A nanobody against a Flavobacteriaceae PqqD family protein

The target is a PqqD family protein from a Flavobacteriaceae bacterium, or possibly one domain of it: MNKITKIKITKEEYKNISKYTAIPIGIVFLEEKKGCYLQGNKEDFEKLLDKLSNYFVEHGTDKKEEINAIGYNIERLIDKLSIIYDEN

The starting binder is a nanobody of 115 residues: QVQLQESGGGLVQAGGSLRLSCAVSGIIRSHRLLYWYRQAPGKQRELVAIISLDGSTGYADSAKGRFTISRDNTKNTVYLQMDNLKPEDTAVYYCNALHRRRHYWGQGTQVTVSS

Predicted structure:
């Protein structure tokens, strides 16, 4: 069965994710004393990563063939959320 | 450590085609976005194409309709098919991956398009 993963994020990162895409229903935002987290299974995080990647492709570069601020934000989010693949 | 090695460059006549390959070491699934860049003499390095893990692609305006990025995750390889090449496509082409907040670059492969 799917493993539940808890990934630490900032409030700003959560706001950016929500601005870029709808968050899969199986991912829950948690606000705790030690910080903020996204919690869900690997399948739902893969869906979120796909949605962020698609937003990057559409909006993450300028017409001058450079990565823009949105693109850099998405790169950092993808890197952070990709810890789901560090298992083994 | 992420290592990338490009191949497939060379000299080609205008209108011709080349297929570039990039071998990516490590766990390619953690490289959800993979990139091709190029740099012509005296110019800044510029983005050419992007591919996501699920196969979604993006292209610079100069590459649209002529270049195709693809990836084979079982071979840890990303490709750039370049068709209808023009002299202005002459550049060193680099593949690139993001891993742990760093962009890792290959050594590059020279593409020279003669008129």
């Amino acid at each position: 069965m799917n493993k539940i993963t808890k990934i630490k994020i900032t409030k700003e990162e959560y706001k950016n994710i929500s601005k870029y895409t709808a968050i899969p229903i199986g991912i829950v935002f948690l606000e705790e004393k030690k910080g903020c987290y996204l919690q869900g299974n690997k399948e739902d995080f893969e869906k979120l990563l796909d949605k962020l990647s698609n937003y990057f492709v559409e909006h993450g570069t300028d017409k001058k063939e450079e990565i823009n601020a949105i693109g850099y934000n998405i790169e950092r989010l993808i890197d952070k959320l990709s810890i789901i693949y560090d298992e083994n | 450590q992420v290592q990338l090695q490009e191949s497939g460059g060379g000299l080609v006549q205008a209108g011709g085609s080349l297929r570039l390959s990039c071998a990516v070491s490590g766990i390619i699934r953690s490289h959800r976005l993979l990139y091709w860049y190029r740099q012509a003499p005296g110019k800044q390095r510029e983005l050419v194409a992007i591919i996501s893990l699920d196969g979604s692609t993006g292209y610079a305006d100069s590459a649209k309709g002529r270049f195709t990025i693809s990836r084979d995750n079982t071979k840890n390889t990303v490709y750039l098919q370049m068709d209808n090449l023009k002299p202005e496509d002459t550049a060193v082409y680099y593949c690139n991956a993001l891993h742990r907040r760093r962009h890792y670059w290959g050594q590059g492969t020279q593409v020279t398009v003669s008129s």

The site is largely helical and rich in acid. On the target, one stretch runs from E46 to V57 and another from E75 to Y85, with a loop carrying K64 and E65 between them. Hydrophobic L49, F56 and I78 lie among the carboxylates of D50, E75, D79 and D86. The nanobody's CDR1 reaches both stretches, CDR2 faces the first, CDR3 faces the second, and the framework meets the loop. Numbering is sequential along each chain and follows no antibody scheme.

All structures and binding outcomes here are computed, and nothing has been measured.

The first candidate is D54N in CDR2, and its predicted affinity falls below that of the starting design. The binder's D54 lies against the target's D50, so removing one of these like charges might seem helpful. Yet the asparagine variant has no reliable pose, and the contacts do not explain the loss.

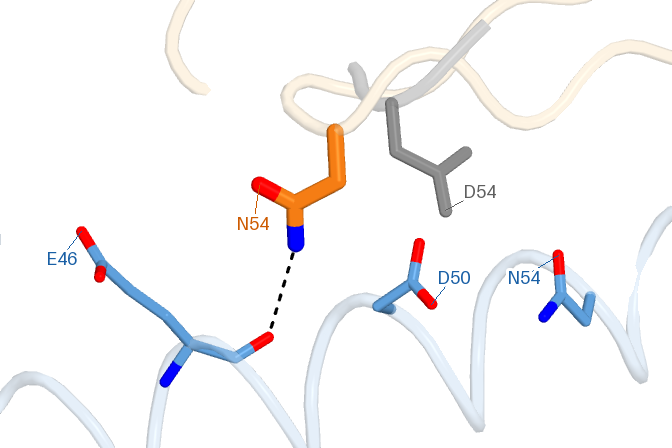
D54N near the target's E46, D50 and N54, with the old side chain in gray, the new one in orange and target residues in blue. The close-ups each come from a single predicted structure, whose polar contacts are dashed; some don't hold up in repeat predictions, and the text doesn't count them.

With S52Q, also in CDR2, the modelled affinity decreases. The serine only grazes the target's S53 and N54, and the glutamine variant cannot be placed with confidence. There may be too little room for a longer side chain so close to the helix.

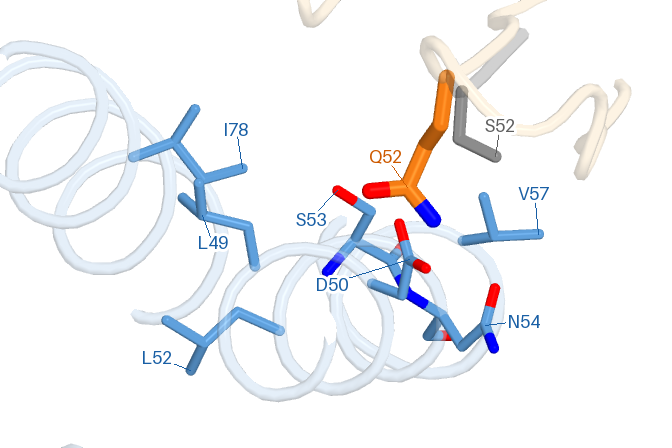
S52Q laid onto the earlier design's pose, with target residues including S53, N54 and V57.

The swap S56V, further along CDR2, is predicted to enhance affinity. The serine hydrogen bonds to the target's N54, whereas valine rests against both N54 and V57. The binder's S52 now takes up a hydrogen bond to that asparagine, so the design plausibly gains nonpolar contact while N54 keeps a polar partner. S56V is carried forward.

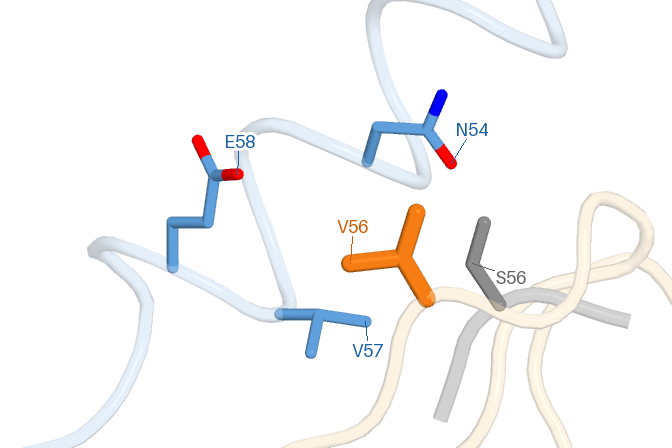
S56V beside the target's N54, V57 and E58.

I50L in CDR2 is computed to be neutral for binding. Isoleucine sits against the target's F56, and leucine keeps that contact while also reaching V57. Either aliphatic shape seems to suit this hydrophobic patch, and I50 stays.

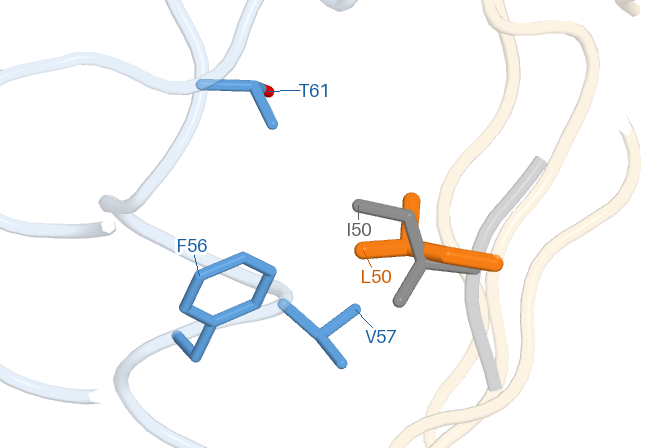
I50L with the target's F56, V57 and T61.

Against the best design so far, R32M in CDR1 is predicted to bind far more weakly. The arginine lies along the target's L49, forms a salt bridge with D50 and hydrogen bonds to Y85. The methionine variant yields no trustworthy pose. Methionine offers a long nonpolar chain but no guanidinium, which suggests that the polar tip matters.

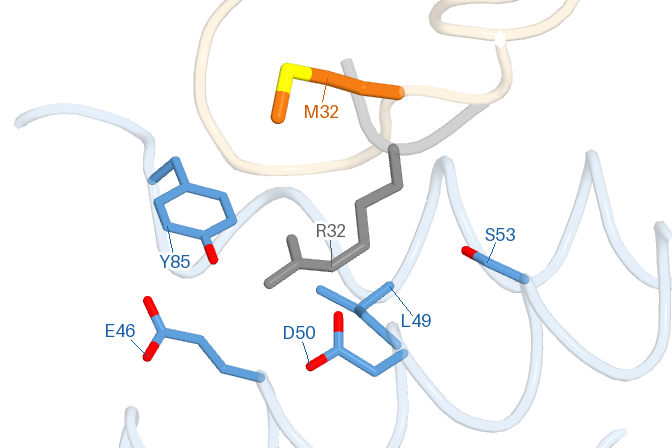
R32M among target residues including L49, D50 and Y85.

For D54Y, predicted affinity drops far below the best design so far. By now the binder's aspartate hydrogen bonds to the target's N54 as well as touching D50, while the tyrosine variant has no dependable placement. Bulk may add to the damage, but the similarly sized asparagine also lost ground, so something about aspartate itself seems to be favored.

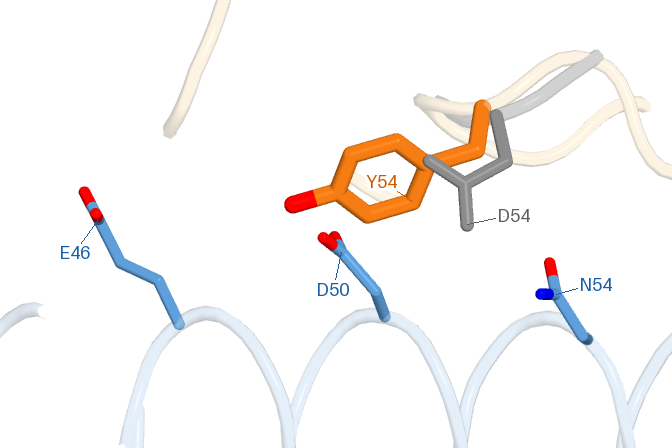
D54Y overlaid on the earlier design's pose, near the target's E46, D50 and N54.

The T57S variant's computed affinity is maintained. Threonine and serine at this CDR2 position both just brush the target's V57, so the methyl group apparently contributes little. The threonine is kept.

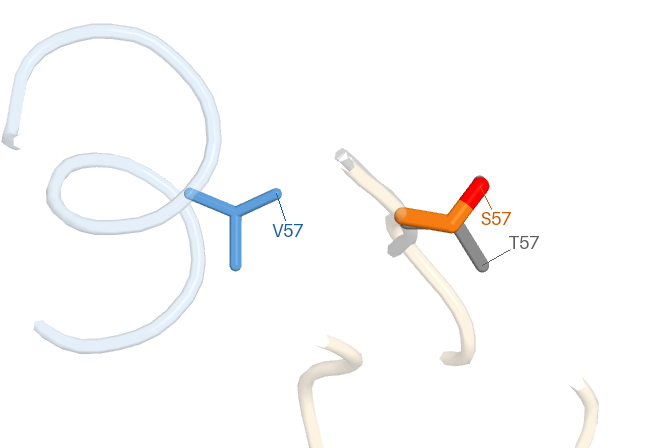
T57S next to the target's V57.

R32S is classed as strongly affinity-reducing in the predictions. Serine is polar, but it is neutral and presumably much too short to span the target's L49, D50 and Y85 as arginine does. Its new contacts cannot be read, because the pose is uncertain.

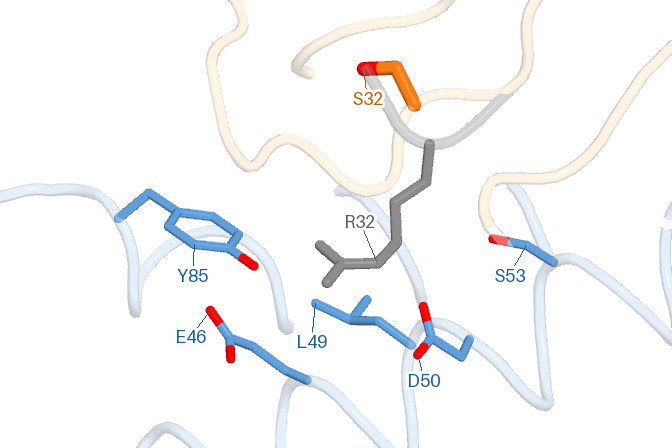
R32S with target residues including L49, D50 and Y85.

L98Y in CDR3 is predicted to be favorable for binding. Leucine leans on the target's E75, while tyrosine covers both E75 and D79 and hydrogen bonds to the latter. A broad ring with a hydroxyl is a reasonable match for this acidic helix face, since it can lie over the side chains and still offer a donor. L98Y joins S56V in the best design so far.

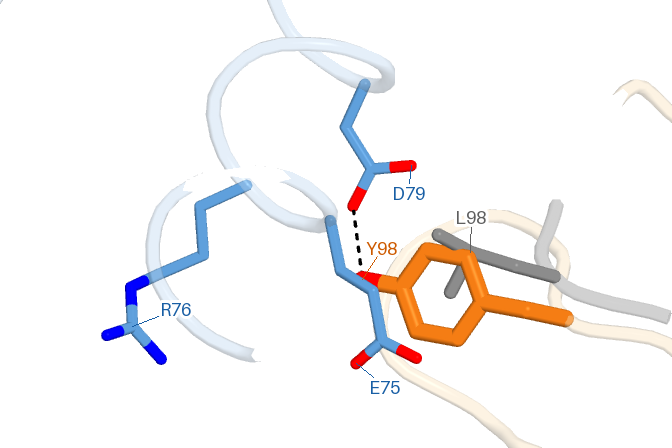
L98Y beside the target's E75, R76 and D79.

Next door, H99R is modelled as stronger than the best design so far. The histidine has no lasting contact with the target. Arginine forms salt bridges with the target's D79 and D86, lies against S82 and hydrogen bonds to its backbone, so both reach and charge probably help.

Elsewhere, the binder's I27 and S30 settle against the target's Y85, and R32 regains a contact with I78 that it lost after S56V. The hydrogen bond from Y98 to the target's D79 disappears, though the ring stays in contact. H99R is carried forward.

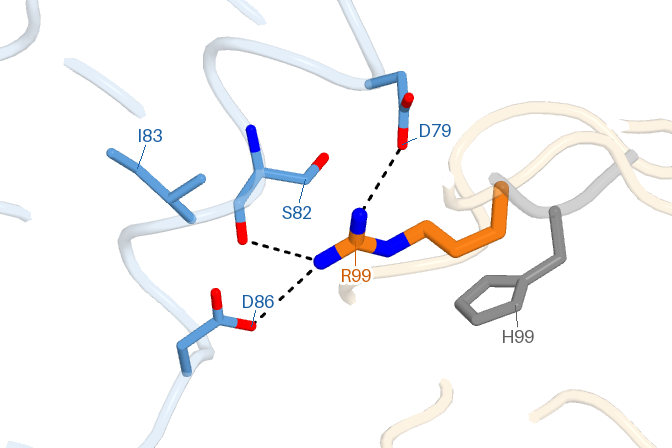
H99R with the target's D79, S82, I83 and D86.

With R99W, predicted affinity holds at about the level of the best design so far. Tryptophan gives up arginine's salt bridges and hydrogen bond but still rests on the target's S82. Some CDR1 contacts fade, while the binder's L47, I50 and S52 gain contacts with the target's K64, V57 and S53, perhaps compensating. A positive charge is evidently not the only option here, though R99 remains.

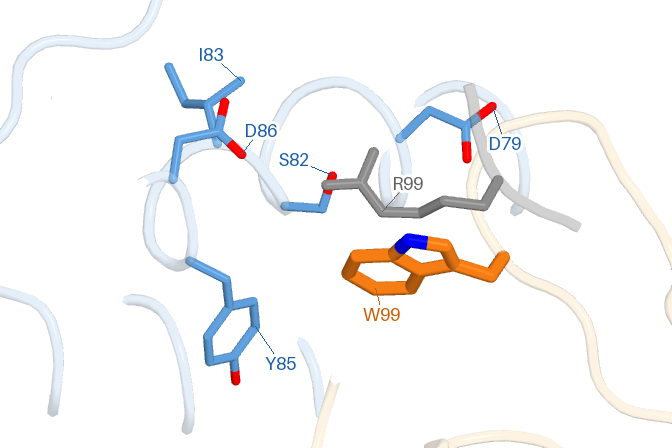
R99W near target residues including D79, S82 and D86.

The Y59F variant's expected affinity is essentially unchanged. This CDR2 tyrosine has only a glancing contact with the target's K64, and phenylalanine has no persistent one. The hydroxyl seems dispensable, but removing it gains nothing and Y59 stays.

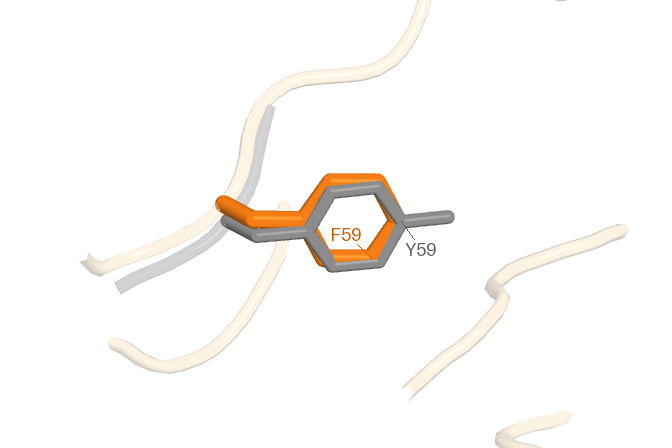
Y59F, with no target residue close enough to draw.

Y98R comes out as affinity-reducing in the model. The tyrosine now lies across the target's E75, R76 and D79. Arginine makes salt bridges with E75 and D79, but the binder's R99 loses its bridge to D79 and H103 loses its hydrogen bond to E75. The new charge may simply compete for carboxylates that already have partners, while giving up the broad ring.

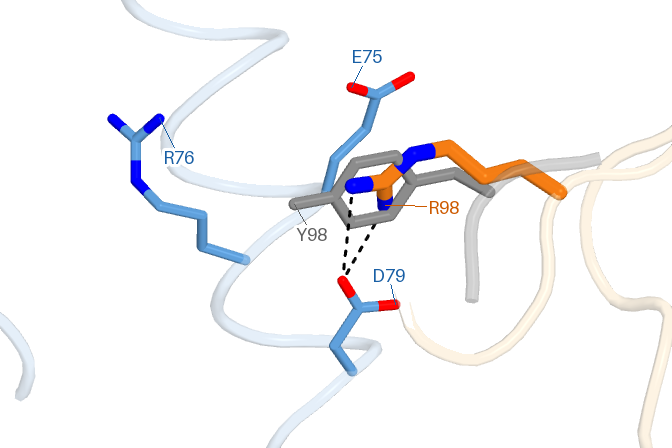
Y98R beside the target's E75, R76 and D79.

R99Y is predicted to be unfavorable for binding. Tyrosine only skims the target's D79, keeping neither arginine's salt bridges nor its hold on S82, and the binder's I27 and S30 come away from the target's Y85. Arginine and tryptophan both lie against S82, whereas histidine and tyrosine do not, so that contact may be what distinguishes the favored residues.

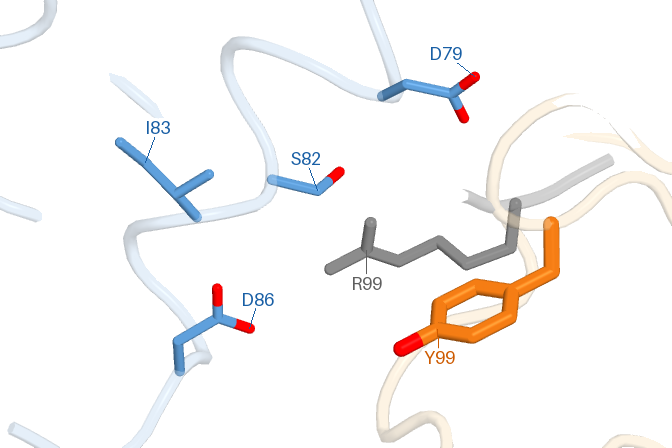
R99Y with the target's D79, S82, I83 and D86.

Compared with the best design so far, R32N is far weaker in the predictions. Arginine engages the target's L49, I78, D50 and Y85, while asparagine keeps no stable contact. The binder's nearby I27 and R29 also lose their respective contacts with the target's Y85 and E46. Together with methionine and serine, this suggests that the position needs length and a charged, hydrogen-bonding tip in the same side chain.

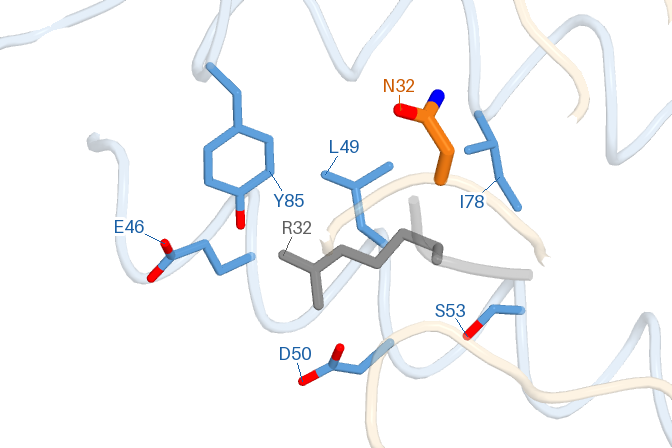
R32N among target residues including L49, D50, I78 and Y85.

For Y59R, computed affinity is diminished relative to the best design so far. The tyrosine's faint contact with the target's K64 gives way to no consistent contact. That was also true of the harmless phenylalanine, so the contacts do not account for the difference. The ring may support the nanobody's own structure, or a positive charge may be unwelcome near the lysine.

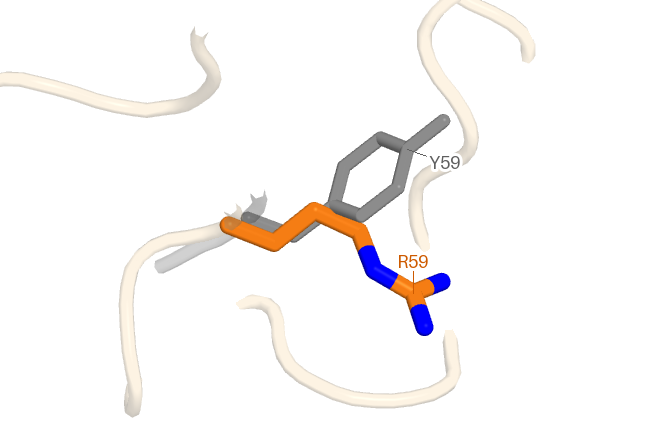
Y59R, with no target residue near enough to be shown.

The best design overall is S56V/L98Y/H99R, which is predicted to bind far better than the start, with moderate confidence in its modelled interface: QVQLQESGGGLVQAGGSLRLSCAVSGIIRSHRLLYWYRQAPGKQRELVAIISLDGVTGYADSAKGRFTISRDNTKNTVYLQMDNLKPEDTAVYYCNAYRRRRHYWGQGTQVTVSS

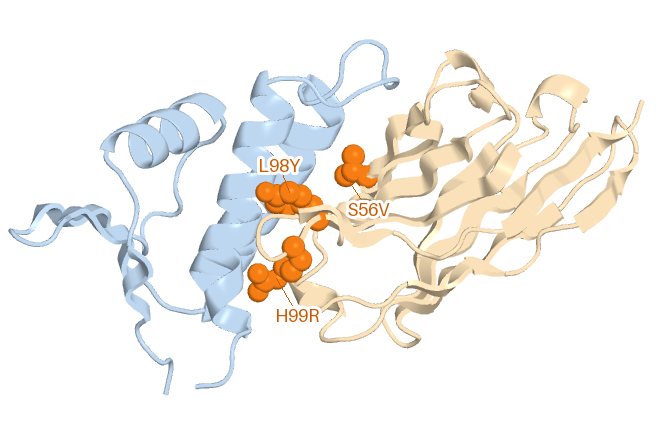
The whole final complex, with the target in pale blue, the binder in pale orange and the side chains that differ from the start as orange spheres.

The predictions favor a binder that covers this target's hydrophobic patches and pairs with the acids around them. Arginine at binder position 32 is the clearest requirement, linking the target's L49, I78, D50 and Y85. The binder's L33, Y35 and I50 cover the target's F56, with leucine equally acceptable at 50, and valine at 56 suits the target's N54 and V57. In CDR3, the predictions prefer tyrosine at 98 over the target's E75 and D79. At 99 they prefer a side chain that lies against the target's S82, either arginine, which also pairs with D79 and D86, or tryptophan.

They argue against replacing the binder's R32, lengthening S52 to glutamine, putting tyrosine at 99, or exchanging D54 for asparagine or tyrosine despite its acidic neighbor. Conservative swaps at binder positions 57 and 59 make little difference. Positive charge is not a general remedy for this acidic surface: arginine is predicted to help at 99, where it finds the target's D79 and D86, but to do worse than tyrosine at both 98 and 59.